Target, a DUF3574 domain-containing protein from Acetobacteraceae: MTPFRCLIPLLLLAACATPQPPAACPPGLQQATVAEAYFGRTSPARAEITEEEWRGFLADTVTPAFPDGLTALDGAGQWRDARGRILLERSKVLVLVLPGTDPAAARARLLPVENAWKARFNQQSVLTVLRGACVSF

Starting nanobody, numbered sequentially along the chain: QVQLQESGGGLVQAGGSLRLSCAASGSTGRFSYMGWYRQAPGKQREFVAISPWKFTAYAGSVKGRFTISRDNAKNTVYLQMNSLEPEDTAVYYCNVELRLRQYWGQGTQVTVSA

The predicted pose of the binder on its target:
Amino acid sequence: MTPFRCLIPLLLLAACATPQPPAACPPGLQQATVAEAYFGRTSPARAEITEEEWRGFLADTVTPAFPDGLTALDGAGQWRDARGRILLERSKVLVLVLPGTDPAAARARLLPVENAWKARFNQQSVLTVLRGACVSF
Amino acid sequence: QVQLQESGGGLVQAGGSLRLSCAASGSTGRFSYMGWYRQAPGKQREFVAISPWKFTAYAGSVKGRFTISRDNAKNTVYLQMNSLEPEDTAVYYCNVELRLRQYWGQGTQVTVSA
């Protein structure tokens, strides 16, 4: 007379989450993607990138790609490297408000600008943050 | 008012090519970008390709197979689609932006048979 041990089935029910539709904005606001791109100003191959060099890049590359408006901010960043050191780097932060634009399209619009920065100034990467927003003008 | 007219869609066998065109009328301003989206049955509209100013960028699924180009004299954007796969079957929409306003074409059907 062997007692059957009840095996509790560990069924991880995968929730069948339907893709959430884009959130509707309140009346008077419209959907946008806000992009923030952090352009570091240091490189091992040269002196720190200057304000004049930034203004030139803005005028010949960024403004033509985003002619309807942009904001540039000064950033003072720091990091802990793999050796535990705190590294300081000044940056320019490009803020773009892109109405009617999903994150994939926003990424695609910004990527050539990031690549131009890296090529012109021998930079390894650009930190880019995308988020959804509701905006009014 | 900006008006967009797509053309060049149709039926093609897998591995084939199509070229889409989108002519913009009703504006003399420079578009911030011209681009293409697509929507397959039962799916959300998805980004395909975009040309802001003189740059181009692509969704990962089409990179290397599709090429976007513009003829600014004609206010026309093109999408050359090569090496078409059944998964490329969708309605393709032209999309432009002028002074922060989005404009959309009516769409052109692309069907890729196995």
């Amino acid at each position: 007379m062997t007692p059957f041990r009840c095996l509790i089935p560990l069924l991880l029910l995968a929730a069948c989450a339907t893709p959430q539709p884009p959130a509707a904005c309140p009346p008077g606001l419209q959907q946008a993607t806000v992009a923030e791109a952090y352009f570091g100003r240091t490189s091992p191959a040269r002196a720190e990138i200057t304000e004049e060099e930034w203004r030139g890049f803005l005028a010949d590359t960024v403004t033509p790609a985003f002619p309807d408006g942009l904001t540039a901010l000064d950033g003072a960043g720091q990091w802990r490297d793999a050796r535990g050191r705190i590294l300081l780097e000044r940056s320019k932060v490009l803020v773009l408000v892109l109405p009617g634009t999903d994150p994939a399209a926003a990424r695609a619009r910004l990527l050539p600008v990031e690549n131009a920065w890296k090529a012109r100034f021998n930079q390894q990467s650009v930190l880019t943050v995308l988020r959804g927003a509701c905006v009014s003008f | 008012q900006v008006q967009l007219q797509e053309s060049g869609g149709g039926l093609v066998q897998a591995g084939g090519s199509l070229r889409l065109s989108c002519a913009a009328s009703g504006s003399t301003g420079r578009f911030s970008y011209m681009g293409w989206y697509r929507q397959a049955p039962g799916k959300q509209r998805e980004f395909v390709a975009i040309s802001p100013w003189k740059f181009t960028a692509y969704a990962g699924s089409v990179k290397g197979r599709f090429t976007i180009s513009r003829d600014n004299a004609k206010n026309t954007v093109y999408l050359q689609m090569n090496s078409l796969e059944p998964e490329d079957t969708a309605v393709y929409y032209c999309n432009v932006e002028l002074r922060l306003r989005q404009y959309w074409g009516q769409g052109t059907q692309v069907t890729v048979s196995a």

The target site comprised helical stretches at D60–A65 and A104–V113, strand residues L98 and P99, and loops carrying P67, D68, G100–D102 and F137. Structures and outcomes alike were computed, with each verdict resting on a predicted interface score rather than an assay. All substitutions were in the nanobody.

The first variant was W53Y+Q102N. In CDR2, W53 had lain against target D60, T61 and P64; in CDR3, Q102 had hydrogen-bonded to the target's P99 backbone and touched G100. It ranked lower than the start. No reliable pose emerged, so the contacts offered no explanation.

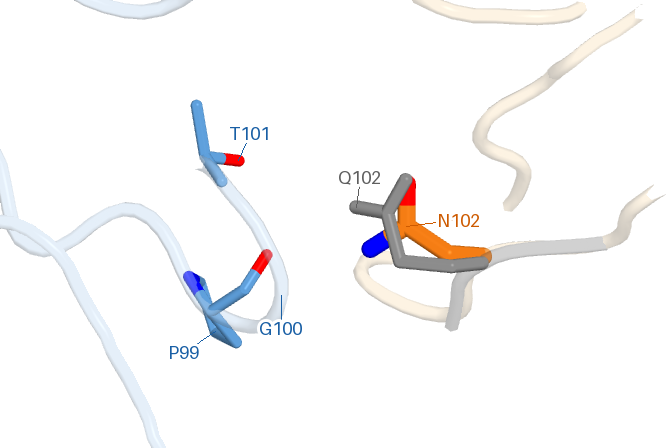
Q102N overlaid on the earlier pose near P99, G100 and T101, with the old side chain gray, the new one orange and target residues blue. Here and below, any dashes link polar atoms that lie close in one sampled model; a bond that most other predictions lack is treated as absent in the text.

P52F+W53Y+Q102N repeated that pair and also replaced P52, which had touched target R109. This variant was superior by the score and became the incumbent. F52 reached target A65, R109 and P112, Y53 hydrogen-bonded to the D60 backbone, and N102 kept glutamine's contacts. Since only P52F separated the two variants, the phenylalanine made the difference, probably by filling nonpolar space between the helices.

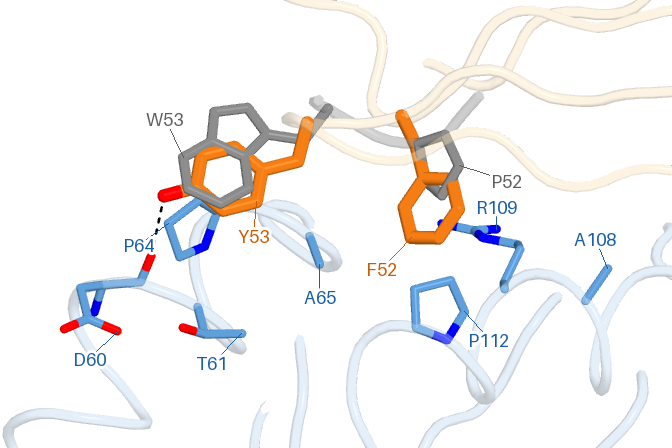
W53Y and P52F beside target D60, P64, A65, R109 and P112.

In A57G+L100R, the original alanine had rested on target A108, and the leucine on D68, P99 and F137, with a backbone hydrogen bond to D68. The pair ranked higher and was kept. R100 gained a bond to the D68 backbone but left P99, while G57 only grazed A108. Binder F47 gained contact with target A104, and Y53 lost packing on D60 and T61. Arginine may suit this acidic loop, though neither substitution was tested alone.

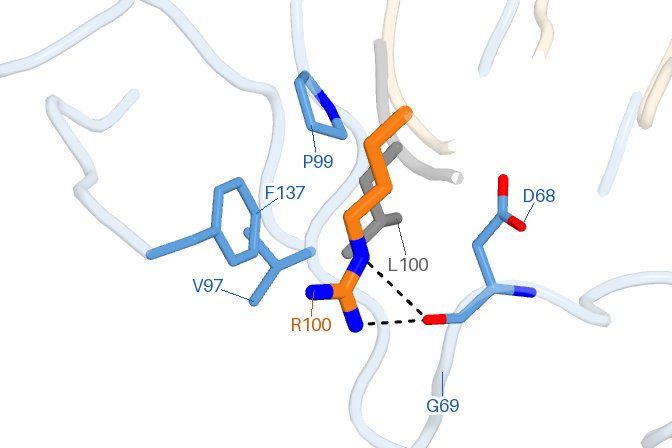
L100R near target D68, P99 and F137.

E97Y replaced a CDR3 glutamate that formed a salt bridge with target R109 but sat close to the like-charged D68. Predicted binding improved, making this the incumbent. Y97 packed against D68, although binder S32 and R100 lost some contacts. Relief of repulsion plausibly outweighed the lost salt bridge.

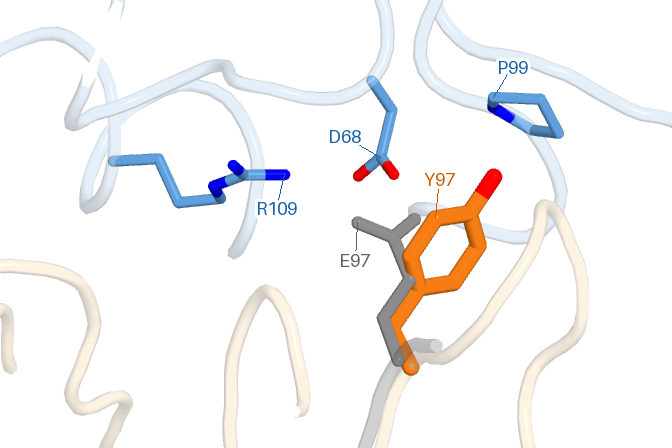
E97Y among target D68, P99 and R109.

Next came I50L, at a CDR2 residue then touching only target R109. It ranked higher and was carried forward. L50 spanned target A105, A108 and R109, while Y97 shifted from D68 to hydrogen-bond with the P99 backbone. Leucine, branching farther from the main chain, probably fitted the alanine-rich helix more closely.

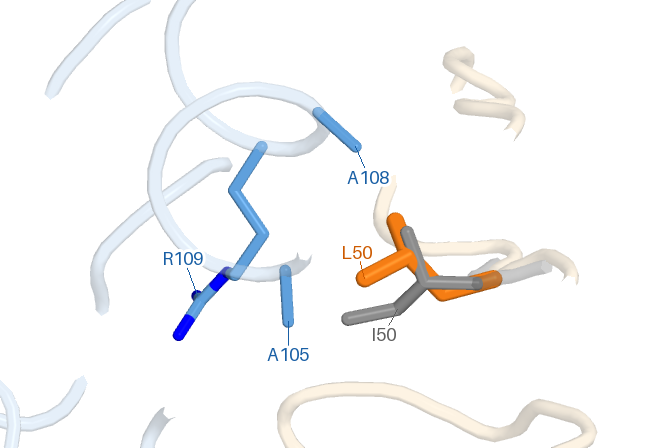
I50L against target A105, A108 and R109.

S32T+Y58P changed a CDR1 serine hydrogen-bonded to target D68 and a tyrosine that scarcely reached A108. The variant was far inferior by the score and had no dependable pose. Proline may have distorted the strand leaving CDR2, but threonine's part could not be separated.

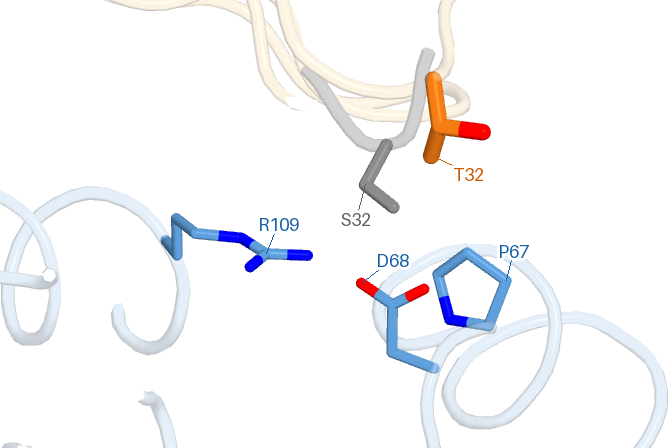
S32T overlaid on the earlier pose near target P67, D68 and R109.

Y53K+F55H+N102S altered three contact residues. Y53 had bonded to the target's D60 backbone and packed on P64 and A65, F55 had covered T61, A65 and P112, and N102 had bonded to the G100 backbone. The result ranked far lower, with no trustworthy placement. Making two aromatic positions more polar may have spoiled the helix packing.

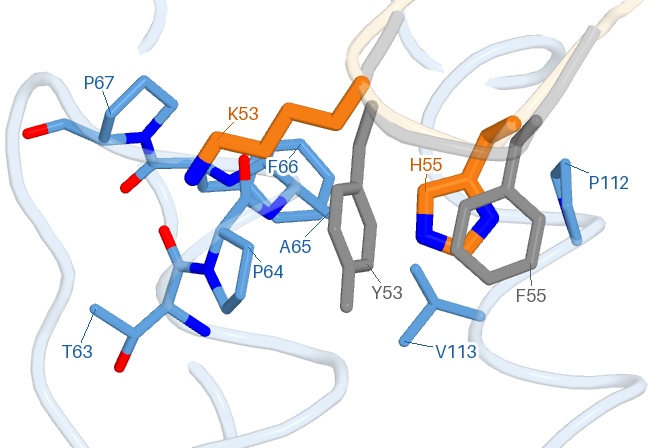
F55H and Y53K overlaid on the earlier pose near target P64, A65 and P112.

Y97E restored glutamate where tyrosine had been packing on target P99 and bonding to its backbone. The model predicted worse binding. Both the R109 salt bridge and the close approach to D68 returned, supporting the idea that an acid here cost more than it earned.

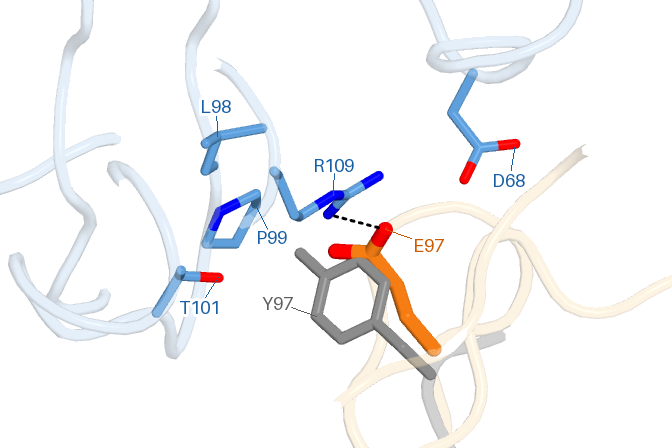
Y97E near target D68, P99 and R109.

F52L+R99H+N102I replaced the phenylalanine on target A65, R109 and P112, an arginine hardly touching D68, and the asparagine bonded to the G100 backbone. It fell far below the incumbent and could not be placed confidently. Reduced packing at 52 and a lost polar side chain at 102 were both possible causes.

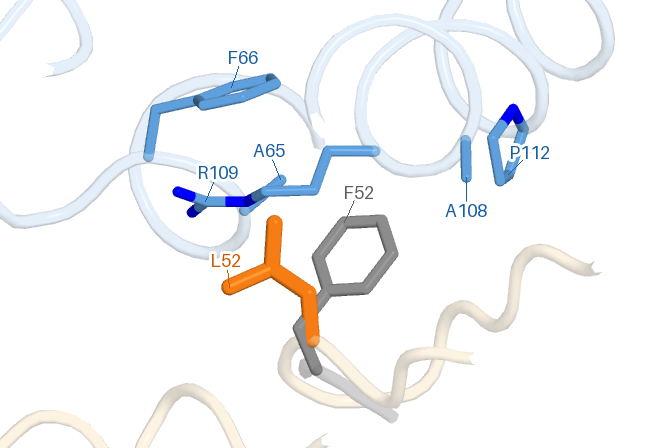
F52L overlaid on the earlier pose near target A65, R109 and P112.

L50G removed the side chain lying across target A105, A108 and R109. Predicted binding was far worse, and the pose was uncertain. Glycine presumably left a gap against the helix and may also have loosened the nanobody's own strand.

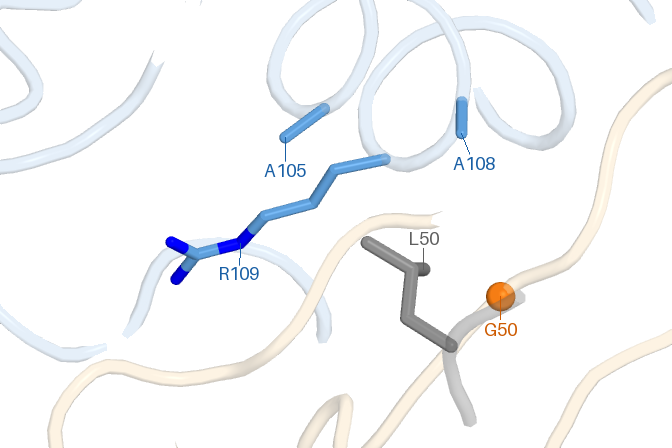
L50G beside target A105, A108 and R109.

S32Q+Y53R+Y97K changed the residues hydrogen-bonded to target D68 and to the backbones of D60 and P99, respectively. This combination ranked far lower. Q32 made no stable contact, R53 moved to target P64 and P67, and K97 bonded to the G100 backbone. Binder Y33, F52 and F55 each lost a helix contact, suggesting a shifted interface that the new bonds did not compensate for.

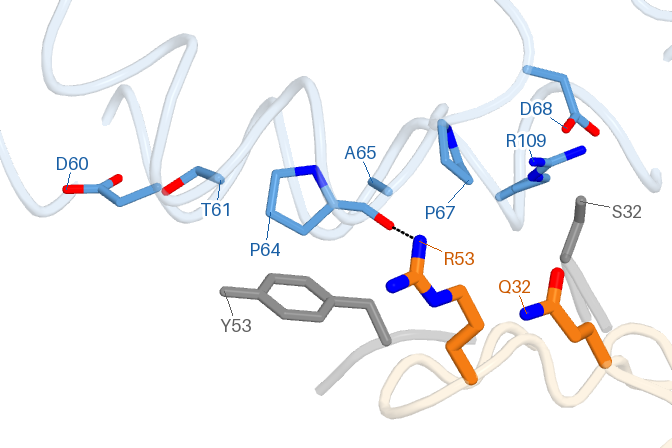
Y53R and S32Q near target D60, P64, P67 and D68.

S32Y put an aromatic ring in place of the serine bonded to target D68. The score was essentially unchanged, and the incumbent stayed. Y32 packed on target P64 and P67 and bonded to the P64 backbone, but binder L50 lost A105 and A108. Gains and losses apparently cancelled.

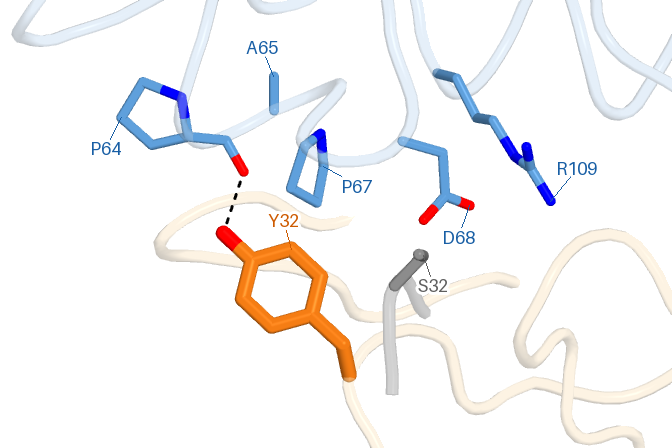
S32Y near target P64, P67 and D68.

T56W enlarged a CDR2 residue that only brushed target A108 and P112. It ranked about level and was not kept. W56 merely grazed P112, so the added bulk probably faced away from the interface.

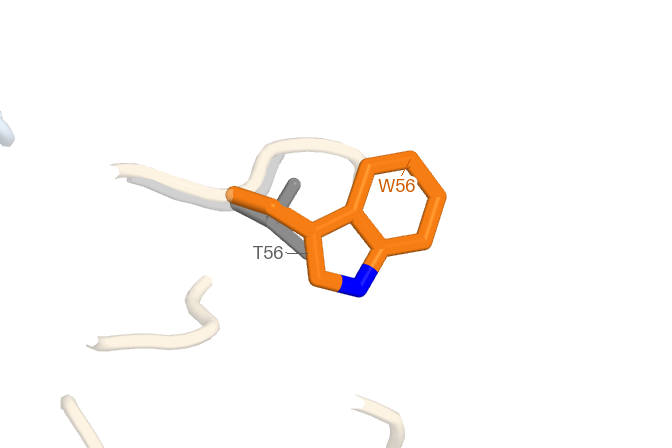
T56W, with no target residue close enough to be drawn.

Y97R exchanged the tyrosine packed on and bonded to target P99 for arginine. The variant was predicted to bind far worse. R97 kept the backbone bond and formed a salt bridge with D68, but binder S32 lost its D68 bond and R100 its P99 packing. With acid and base both inferior, the position seemed to prefer a neutral ring, perhaps because target D68 and R109 put both charges nearby.

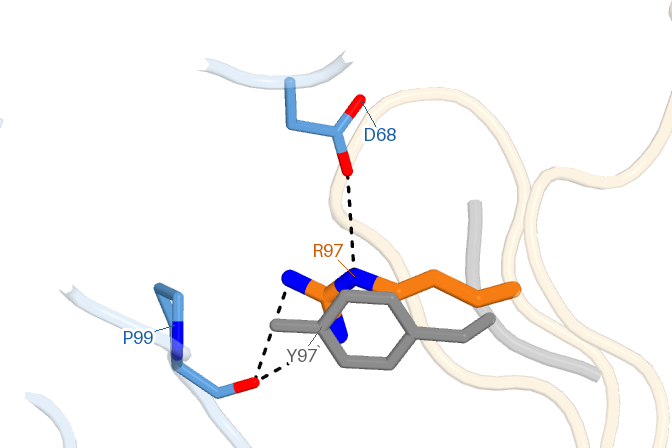
Y97R near target D68 and P99, with the old binder overlaid on the new pose.

F52Y+Y53F moved a hydroxyl between neighbors: F52 had packed on target A65, R109 and P112, and Y53 on P64 and A65 while bonding to the D60 backbone. The swap was far inferior by the score. Y52 bonded to the R109 backbone but lost P112, F53 kept its packing without the D60 bond, and binder S32 lost its bond to D68. Either the added or the missing hydroxyl could have been responsible.

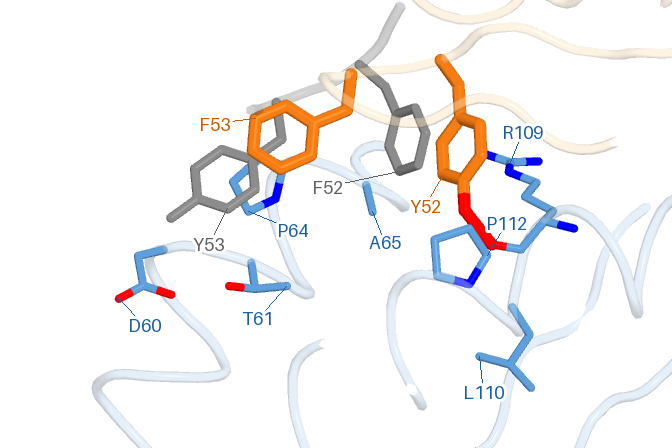
F52Y and Y53F near target D60, P64, A65, R109 and P112.

Y53K alone replaced the tyrosine that engaged target D60, P64 and A65. It ranked far lower and gave no credible pose. Despite the nearby aspartate, a flexible cation evidently could not stand in for the ring and its hydroxyl.

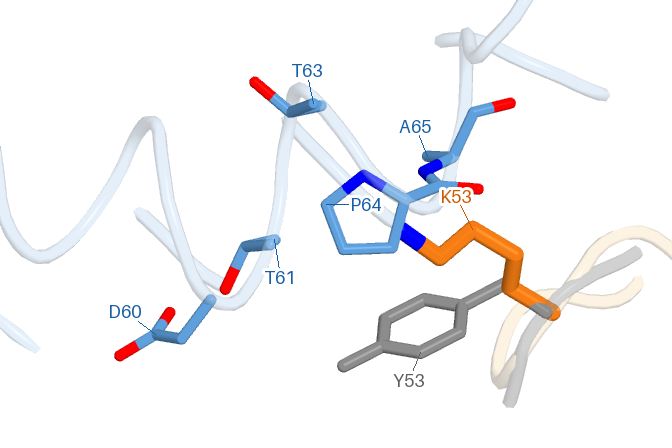
Y53K overlaid on the earlier pose near target D60, T61, P64 and A65.

The best design carried I50L+P52F+W53Y+A57G+E97Y+L100R+Q102N, had a confidently modelled interface, and ranked far above the start: QVQLQESGGGLVQAGGSLRLSCAASGSTGRFSYMGWYRQAPGKQREFVALSFYKFTGYAGSVKGRFTISRDNAKNTVYLQMNSLEPEDTAVYYCNVYLRRRNYWGQGTQVTVSA

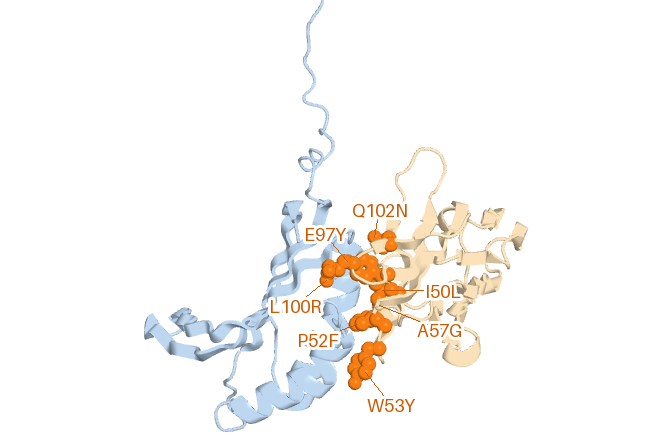
The final complex, with the target pale blue, the nanobody pale orange and side chains differing from the start as orange spheres.

Against this target, the predictions favored a nonpolar and aromatic surface over the helices: leucine at binder position 50 on A105, A108 and R109, phenylalanine at 52 between A65 and P112, and tyrosine at 53 reaching the D60 backbone. The nanobody's Y33, F47 and F55 completed that surface, and its Y37 bonded to target D102. Along the target's loops and strand, the favored design placed a neutral tyrosine at 97 on P99, with R100 and N102 bonding to the backbone, although those last two were never tested singly. Position 32 accepted serine or tyrosine, and bulk at 56 added nothing. The predictions argued against stripping the side chain at 50, lysine at 53, swapping the rings at 52 and 53, and either charge at 97, even when it made a salt bridge.